# Designing a nanobody against a Tumebacillus DUF1292 domain-containing protein

Target sequence: MEHHKFRFLKGREYAFFHEDVHLLLIDFERDEKKEIYRIDDQEADGTYILEYPGELYIEQIKEIITAIFFVQVNEEHREGRYAMGAYFTCQRKEYALFYDRENLENTELIFFRAAATGTGDYELSNITDEDEYREVVEHIQERYGHMFA

Starting nanobody, numbered sequentially along the chain: DVQLVESGGGLVQAGGSLRVSCAASGRSFRGYGRGWFRQAPGKEREFVAAIRWSDGSTYYADSVKGRFTISRDSAKNTVYLQMNSLKPEDTAVYYCAASNFSDDAFGSLDVAYNYWGQGTQVTVSS

All structures and effects on binding described here come from computational prediction, not from experiments.

## Round 1: N100L/A105R/N114Q

All three mutations lie in CDR3. The binder's Asn100 hydrogen-bonds to the backbone of target residues Thr107 and Leu109, Ala105 has no stable partner, and Asn114 grazes target Gln141.

Predicted affinity increases, and this variant becomes the parent sequence. Leu100 keeps the backbone-to-backbone bond with target Leu109 and adds nonpolar contact with it. Arg105 hydrogen-bonds to target Asn126 and the backbone of Ile127, while Gln114 rests against target Gln141. The longer side chains probably reach more of the surface, though their contributions cannot be separated.

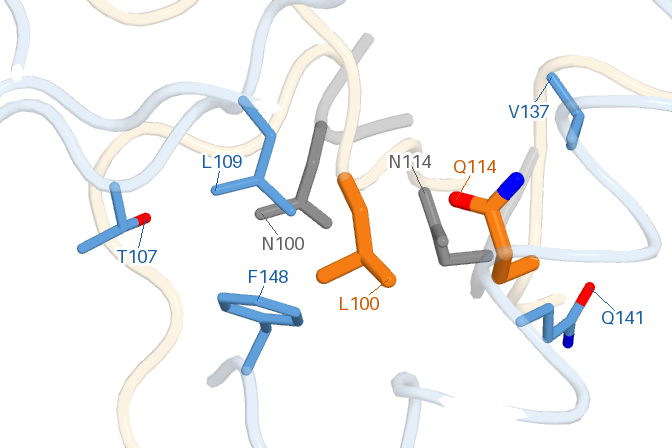
N100L and N114Q with target Thr107, Leu109, Val137, Gln141 and Phe148, showing old side chains in gray, new ones in orange and target residues in blue. Here and below, any dashes link polar atoms that lie close in one sampled model; the text counts only contacts that most of the models share.

## Round 2: S54D/S57R/S102L

In CDR2, Ser54 brushes target His77 and Glu108, while Ser57 makes no lasting contact. Ser102 in CDR3 hydrogen-bonds to target Glu108.

The combination is predicted to be harmless but no improvement, so the parent sequence stays. Asp54 leans on target His77, whereas Arg57 and Leu102 find no stable partner. A small gain may offset the lost hydrogen bond, or neither may matter much.

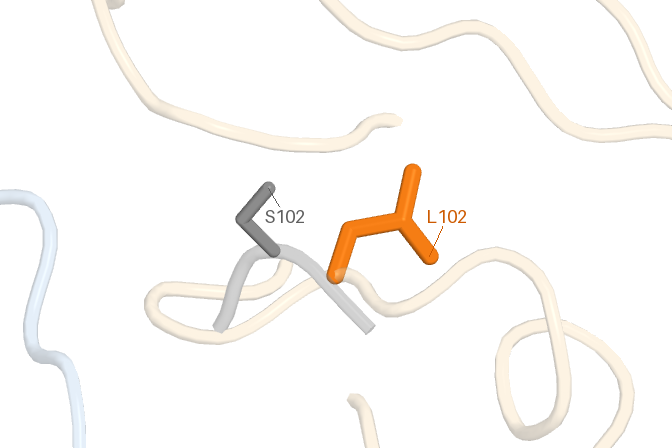
S102L, with the old binder laid onto the new pose and no target residue near enough to draw.

## Round 3: S102A/S108Y

The binder's Ser102 is hydrogen-bonded to target Glu108. Its Ser108, also in CDR3, has no regular contact.

This pair is predicted to boost binding and is carried forward. Ala102 nestles against target Glu108 and Ile110 and forms a backbone-to-backbone bond with target Leu109. Tyr108 just reaches target Glu130. A small side chain at 102 may let the two backbones approach closely, although the tyrosine could also contribute.

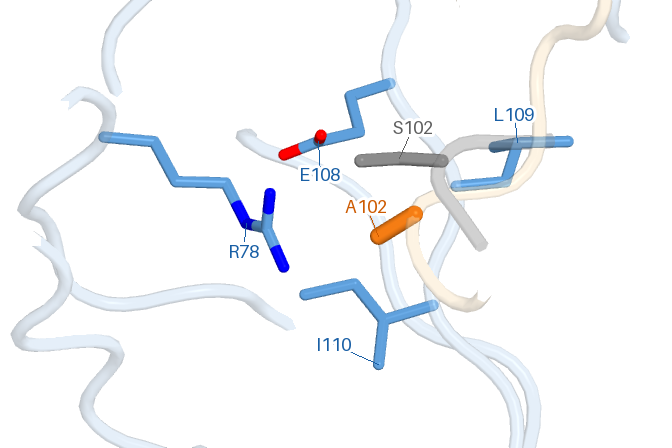
S102A with target Arg78, Glu108, Leu109 and Ile110.

## Round 4: R27K/Y108G/L109V

Arg27 in CDR1 lightly touches target Thr107. In CDR3, Tyr108 grazes target Glu130, and the binder's Leu109 lies against that same glutamate.

Predicted affinity decreases sharply, and the mutations are dropped. Lys27 and Gly108 make no stable contacts, while Val109 still meets target Glu130. Elsewhere, binder Leu100 loses its packing with target Leu109, and Ala112 loses target Tyr133. New hydrogen bonds from binder Gly31 and Ser54 evidently do not compensate. A flexible glycine beside a shorter, branched valine may unsettle CDR3.

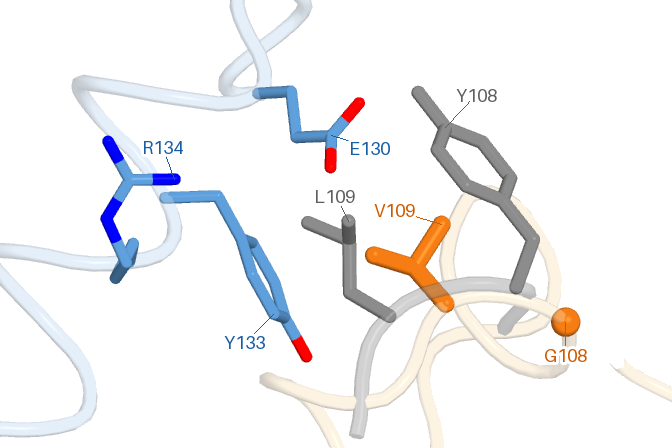
L109V and Y108G with target Glu130, Tyr133 and Arg134.

## Round 5: W53T/F101V/D110Y

Trp53 in CDR2 has no consistent contact. In CDR3, Phe101 sits among target Leu109, Phe111 and Val137, and Asp110 skims target Arg134.

The variant scores far below the parent sequence and is discarded. No reliable pose emerges, so new contacts cannot be described. Valine may be too short to fill the hydrophobic site that phenylalanine occupies, but the other mutations could also be responsible.

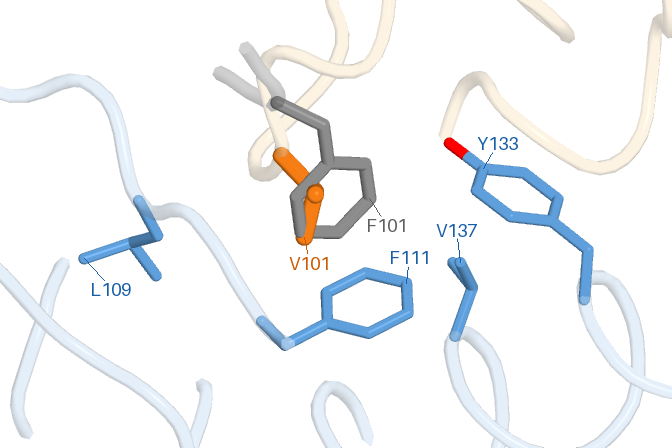
F101V with target Leu109, Phe111, Tyr133 and Val137.

## Round 6: L100N/F106Y/Q114N

The binder's Leu100 contacts target Thr107 and Leu109, and Gln114 grazes target Gln141. Phe106, in CDR3, lies across target Thr128, Asp129, Glu130 and Tyr133, where a loop meets a helix.

These mutations are predicted to diminish binding and are not kept. Asn100 regains its hydrogen bond to the backbone of target Thr107, and Asn114 still grazes Gln141. Tyr106 bonds to the backbone of target Ile127 and Asp129 but stops packing against Thr128. Polar groups must shed water to bind, which may cost more than these bonds return.

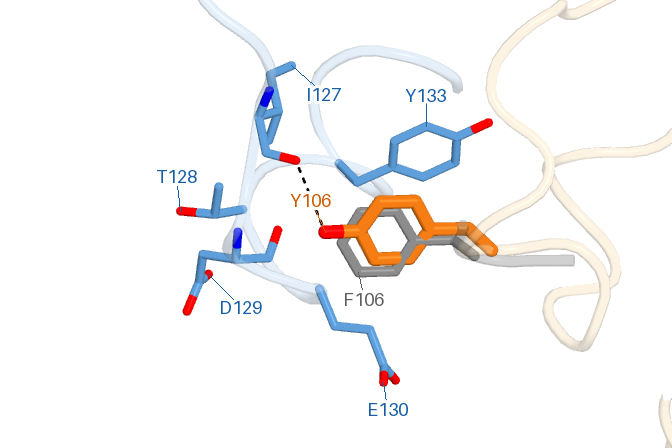
F106Y with target Ile127, Thr128, Asp129, Glu130 and Tyr133.

## Round 7: S28T/F106Y

Ser28 in CDR1 has no stable target contact. The binder's Phe106 covers target Thr128, Asp129, Glu130 and Tyr133.

Predicted affinity decreases, leaving the parent sequence in place. Thr28 also lacks a partner, which makes Tyr106 the likelier cause. It hydrogen-bonds to the backbone of target Ile127, Thr128 and Asp129, yet again loses packing with Thr128. The site seems to prefer an unsubstituted ring, perhaps because the hydroxyl shifts how the ring sits.

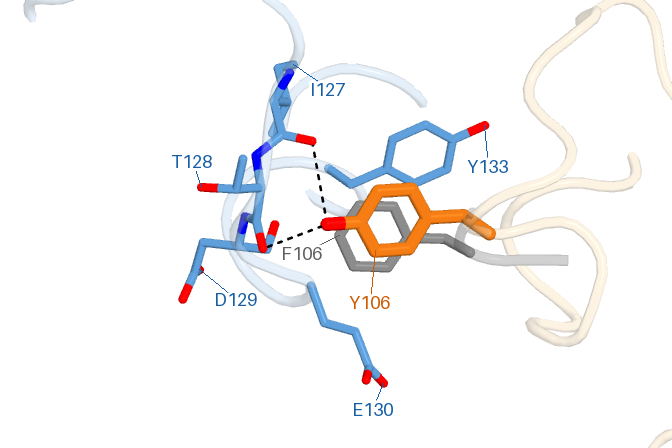
F106Y beside target Ile127, Thr128, Asp129, Glu130 and Tyr133.

## Round 8: G31P/Y32F

Both positions are in CDR1. Gly31 brushes target Thr107 and Glu108, and Tyr32 hydrogen-bonds to target Thr107.

The pair is predicted to be helpful and joins the parent sequence. Pro31 lightly touches target Thr107, while Phe32 settles against target His77 and Glu108. Binder Arg52 also gains contact with His77, and Tyr115 bonds to the backbone of target Phe148. Proline may stiffen the loop while loss of the hydroxyl frees the ring to reposition.

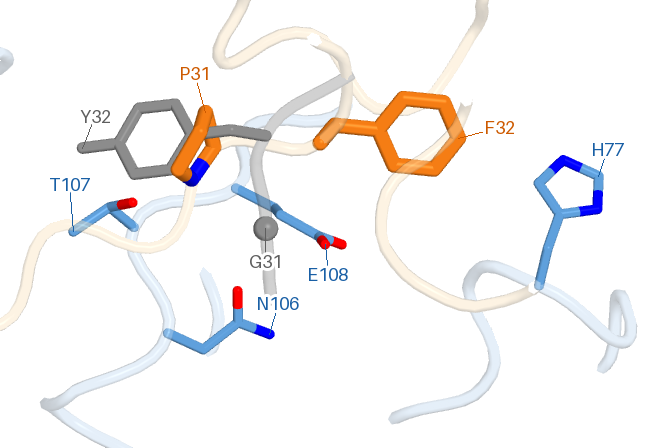
Y32F and G31P with target His77, Asn106, Thr107 and Glu108.

## Round 9: L100A/A112I

In CDR3, Leu100 now touches target Thr107, Leu109 and Phe148, and Ala112 sits against target Tyr133.

This variant scores below the parent sequence and is set aside. Ala100 keeps the backbone bond and its contacts with target Leu109 and Phe148, but loses Thr107. Ile112 reaches target Val137 as well as Tyr133. Some neighbors gain contacts, while binder Phe32 loses target Glu108. Alanine may underfill its site, or isoleucine may crowd the target helix.

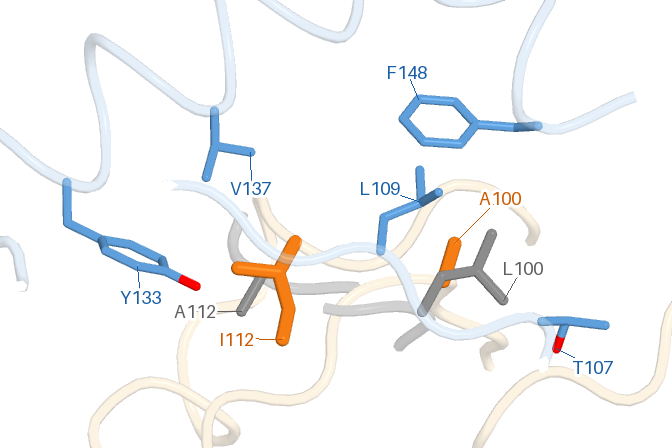
L100A and A112I with target Thr107, Leu109, Tyr133, Val137 and Phe148.

## Round 10: F32Y/F106Y/A112V

The binder's Phe32 contacts target His77 and Glu108. Phe106 spans target Ile127 through Glu130 and shares target Tyr133 with Ala112.

The set is predicted to be harmful and is not retained. Tyr32 hydrogen-bonds to target Asn106 but leaves His77. Tyr106 bonds to the backbone of target Thr128, with packing reduced to Glu130 and Tyr133. Val112 only skims target Tyr133 and Val137. Both rings trade packing for hydrogen bonds, apparently a poor exchange here.

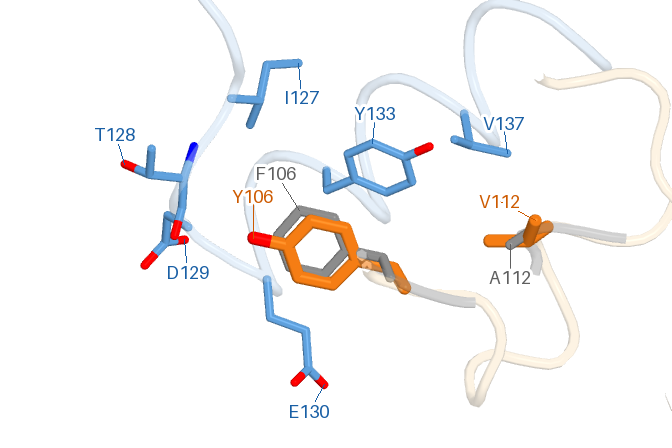
F106Y and A112V with target Ile127, Thr128, Asp129, Glu130, Tyr133 and Val137.

## Round 11: L109D/V111I

In CDR3, the binder's Leu109 lies against target Glu130 and Arg134, and Val111 against target Tyr133 and Arg134.

Predicted affinity decreases steeply, so the parent sequence stands. Asp109 places a negative charge near target Glu130, and Ile111 keeps Arg134 but loses Tyr133. Binder Tyr108 loses a hydrogen bond to Glu130, and Ala112 loses Tyr133. Charge repulsion plausibly loosens CDR3 from the helix, although the bulkier isoleucine may share the blame.

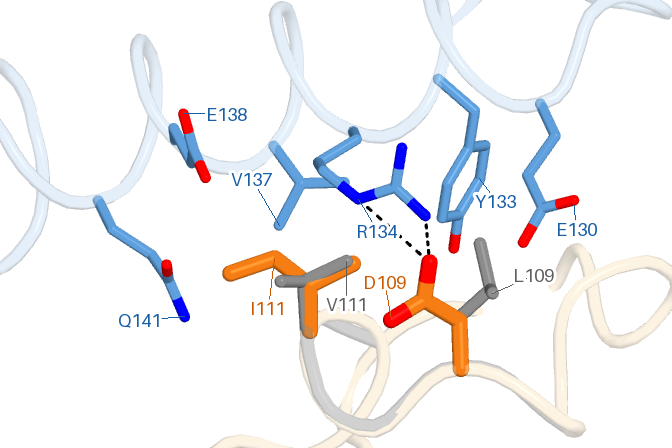
V111I and L109D with target Glu130, Tyr133, Arg134, Val137, Glu138 and Gln141.

## Round 12: F32Y/Y108G

The binder's Phe32 rests on target His77 and Glu108, while its Tyr108 hydrogen-bonds to target Glu130.

The changes are predicted to diminish binding and are dropped. Tyr32 again loses target His77, and Gly108 has no stable contact. A new salt bridge between binder Asp110 and target Arg134 does not appear to make up for this. Either loss could explain the result.

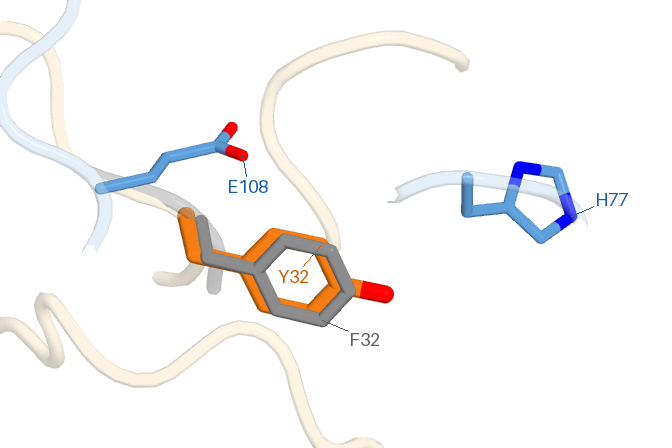
F32Y with target His77 and Glu108.

## Round 13: F101Y/F106D

The binder's Phe101 occupies the site formed by target Leu109, Phe111 and Val137. Phe106 covers target Ile127 through Glu130, along with Tyr133.

This pair is predicted to be very harmful and is rejected. There is no trustworthy pose to interpret. Chemically, Tyr101 would bring a hydroxyl into nonpolar surroundings, and Asp106 would replace a ring with a negative charge near target Asp129 and Glu130. Either could disrupt the interface.

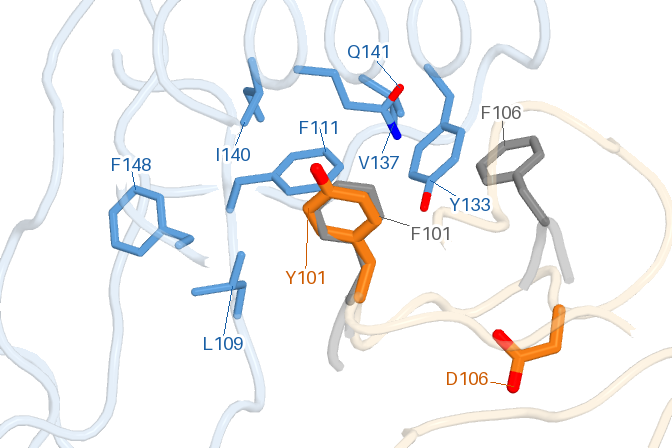
F101Y and F106D with target Leu109, Phe111, Tyr133, Val137, Ile140, Gln141 and Phe148.

## Round 14: L100N/D103S

The binder's Leu100 contacts target Thr107, Leu109 and Phe148. Asp103, also in CDR3, grazes target Arg78, Asn126 and Tyr133.

The variant scores below the parent sequence, which is retained. Asn100 keeps its contacts with target Leu109 but loses Thr107 and Phe148. Ser103 brushes only target Tyr133, and binder Arg105 shifts from target Asn126 to Thr128. Reduced nonpolar coverage at 100 would fit the earlier asparagine and alanine variants, though none tests that position alone.

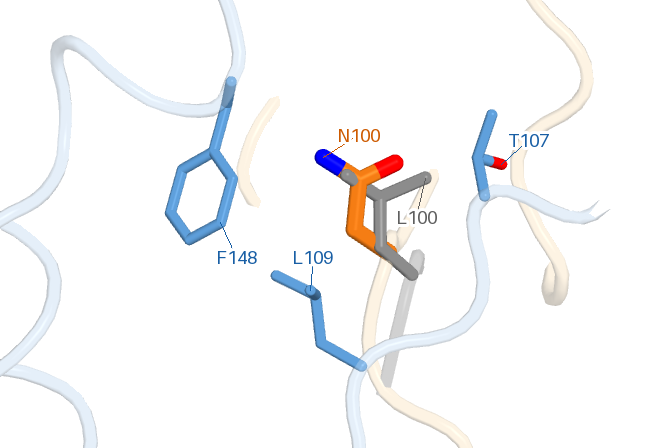
L100N with target Thr107, Leu109 and Phe148.

## Round 15: G33A/F106Y/A112V

Gly33 in CDR1 has no stable partner. The binder's Phe106 spans target Ile127 through Glu130, and both it and Ala112 touch target Tyr133.

Predicted affinity decreases, and the mutations are not adopted. Ala33 finds no partner, and Val112 keeps target Tyr133. Tyr106 bonds to the backbone of target Ile127 but packs only against Glu130 and Tyr133. Binder Arg52 leaves target His77 for a salt bridge with Glu75, close to the like-charged Arg78. Narrower ring contact at 106 is again a plausible cause.

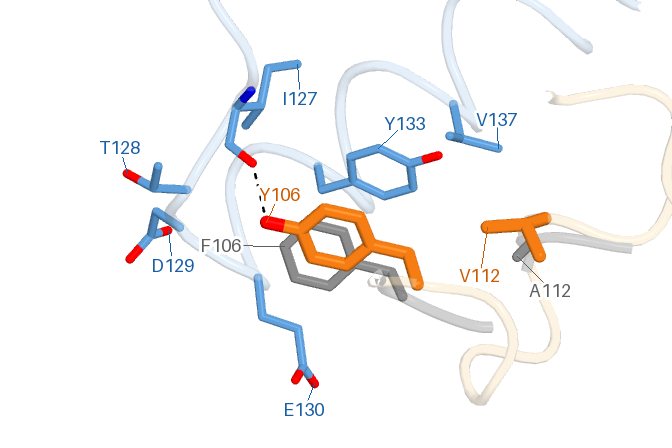
F106Y and A112V beside target Ile127, Thr128, Asp129, Glu130, Tyr133 and Val137.

## The resulting design

The best design is the parent sequence from round 8, carrying G31P/Y32F/N100L/S102A/A105R/S108Y/N114Q. It scores far above the starting nanobody in predicted binding, and its interface is modelled with confidence.

Final sequence: DVQLVESGGGLVQAGGSLRVSCAASGRSFRPFGRGWFRQAPGKEREFVAAIRWSDGSTYYADSVKGRFTISRDSAKNTVYLQMNSLKPEDTAVYYCAASLFADDRFGYLDVAYQYWGQGTQVTVSS

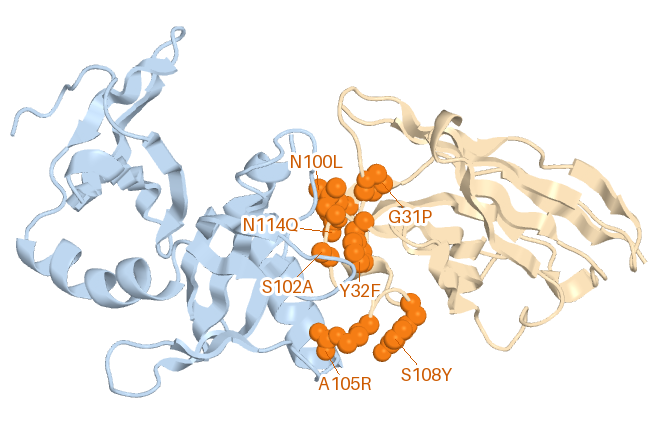
The final complex, with the target in pale blue, the binder in pale orange and side chains that differ from the start as orange spheres.

## What this target wants from a binder

The predictions favor an interface carried by CDR3. Phenylalanine at binder position 101 fills the hydrophobic site of target Leu109, Phe111 and Val137, and another at 106 covers target Ile127 through Glu130 and Tyr133. Leucine at 100 and a small alanine at 102 pair their backbones with target Leu109.

Along the target helix, the favored binder has Tyr108 bonding to Glu130, with nonpolar Leu109, Val111 and a compact Ala112 against the helix face. At the edges, binder Arg105 meets target Asn126 and Gln114 meets target Phe148. In CDR1, Pro31 accompanies a Phe32 that rests on target His77 and Glu108.

The predictions argue against tyrosine at binder positions 32 and 106, replacing Phe101, shortening Leu100, glycine at 108, enlarging Ala112, and acidic side chains near target Glu130. Because every mutation came with others, these preferences are inferences. The recurring pattern is that added hydrogen bonds do not make up for lost packing.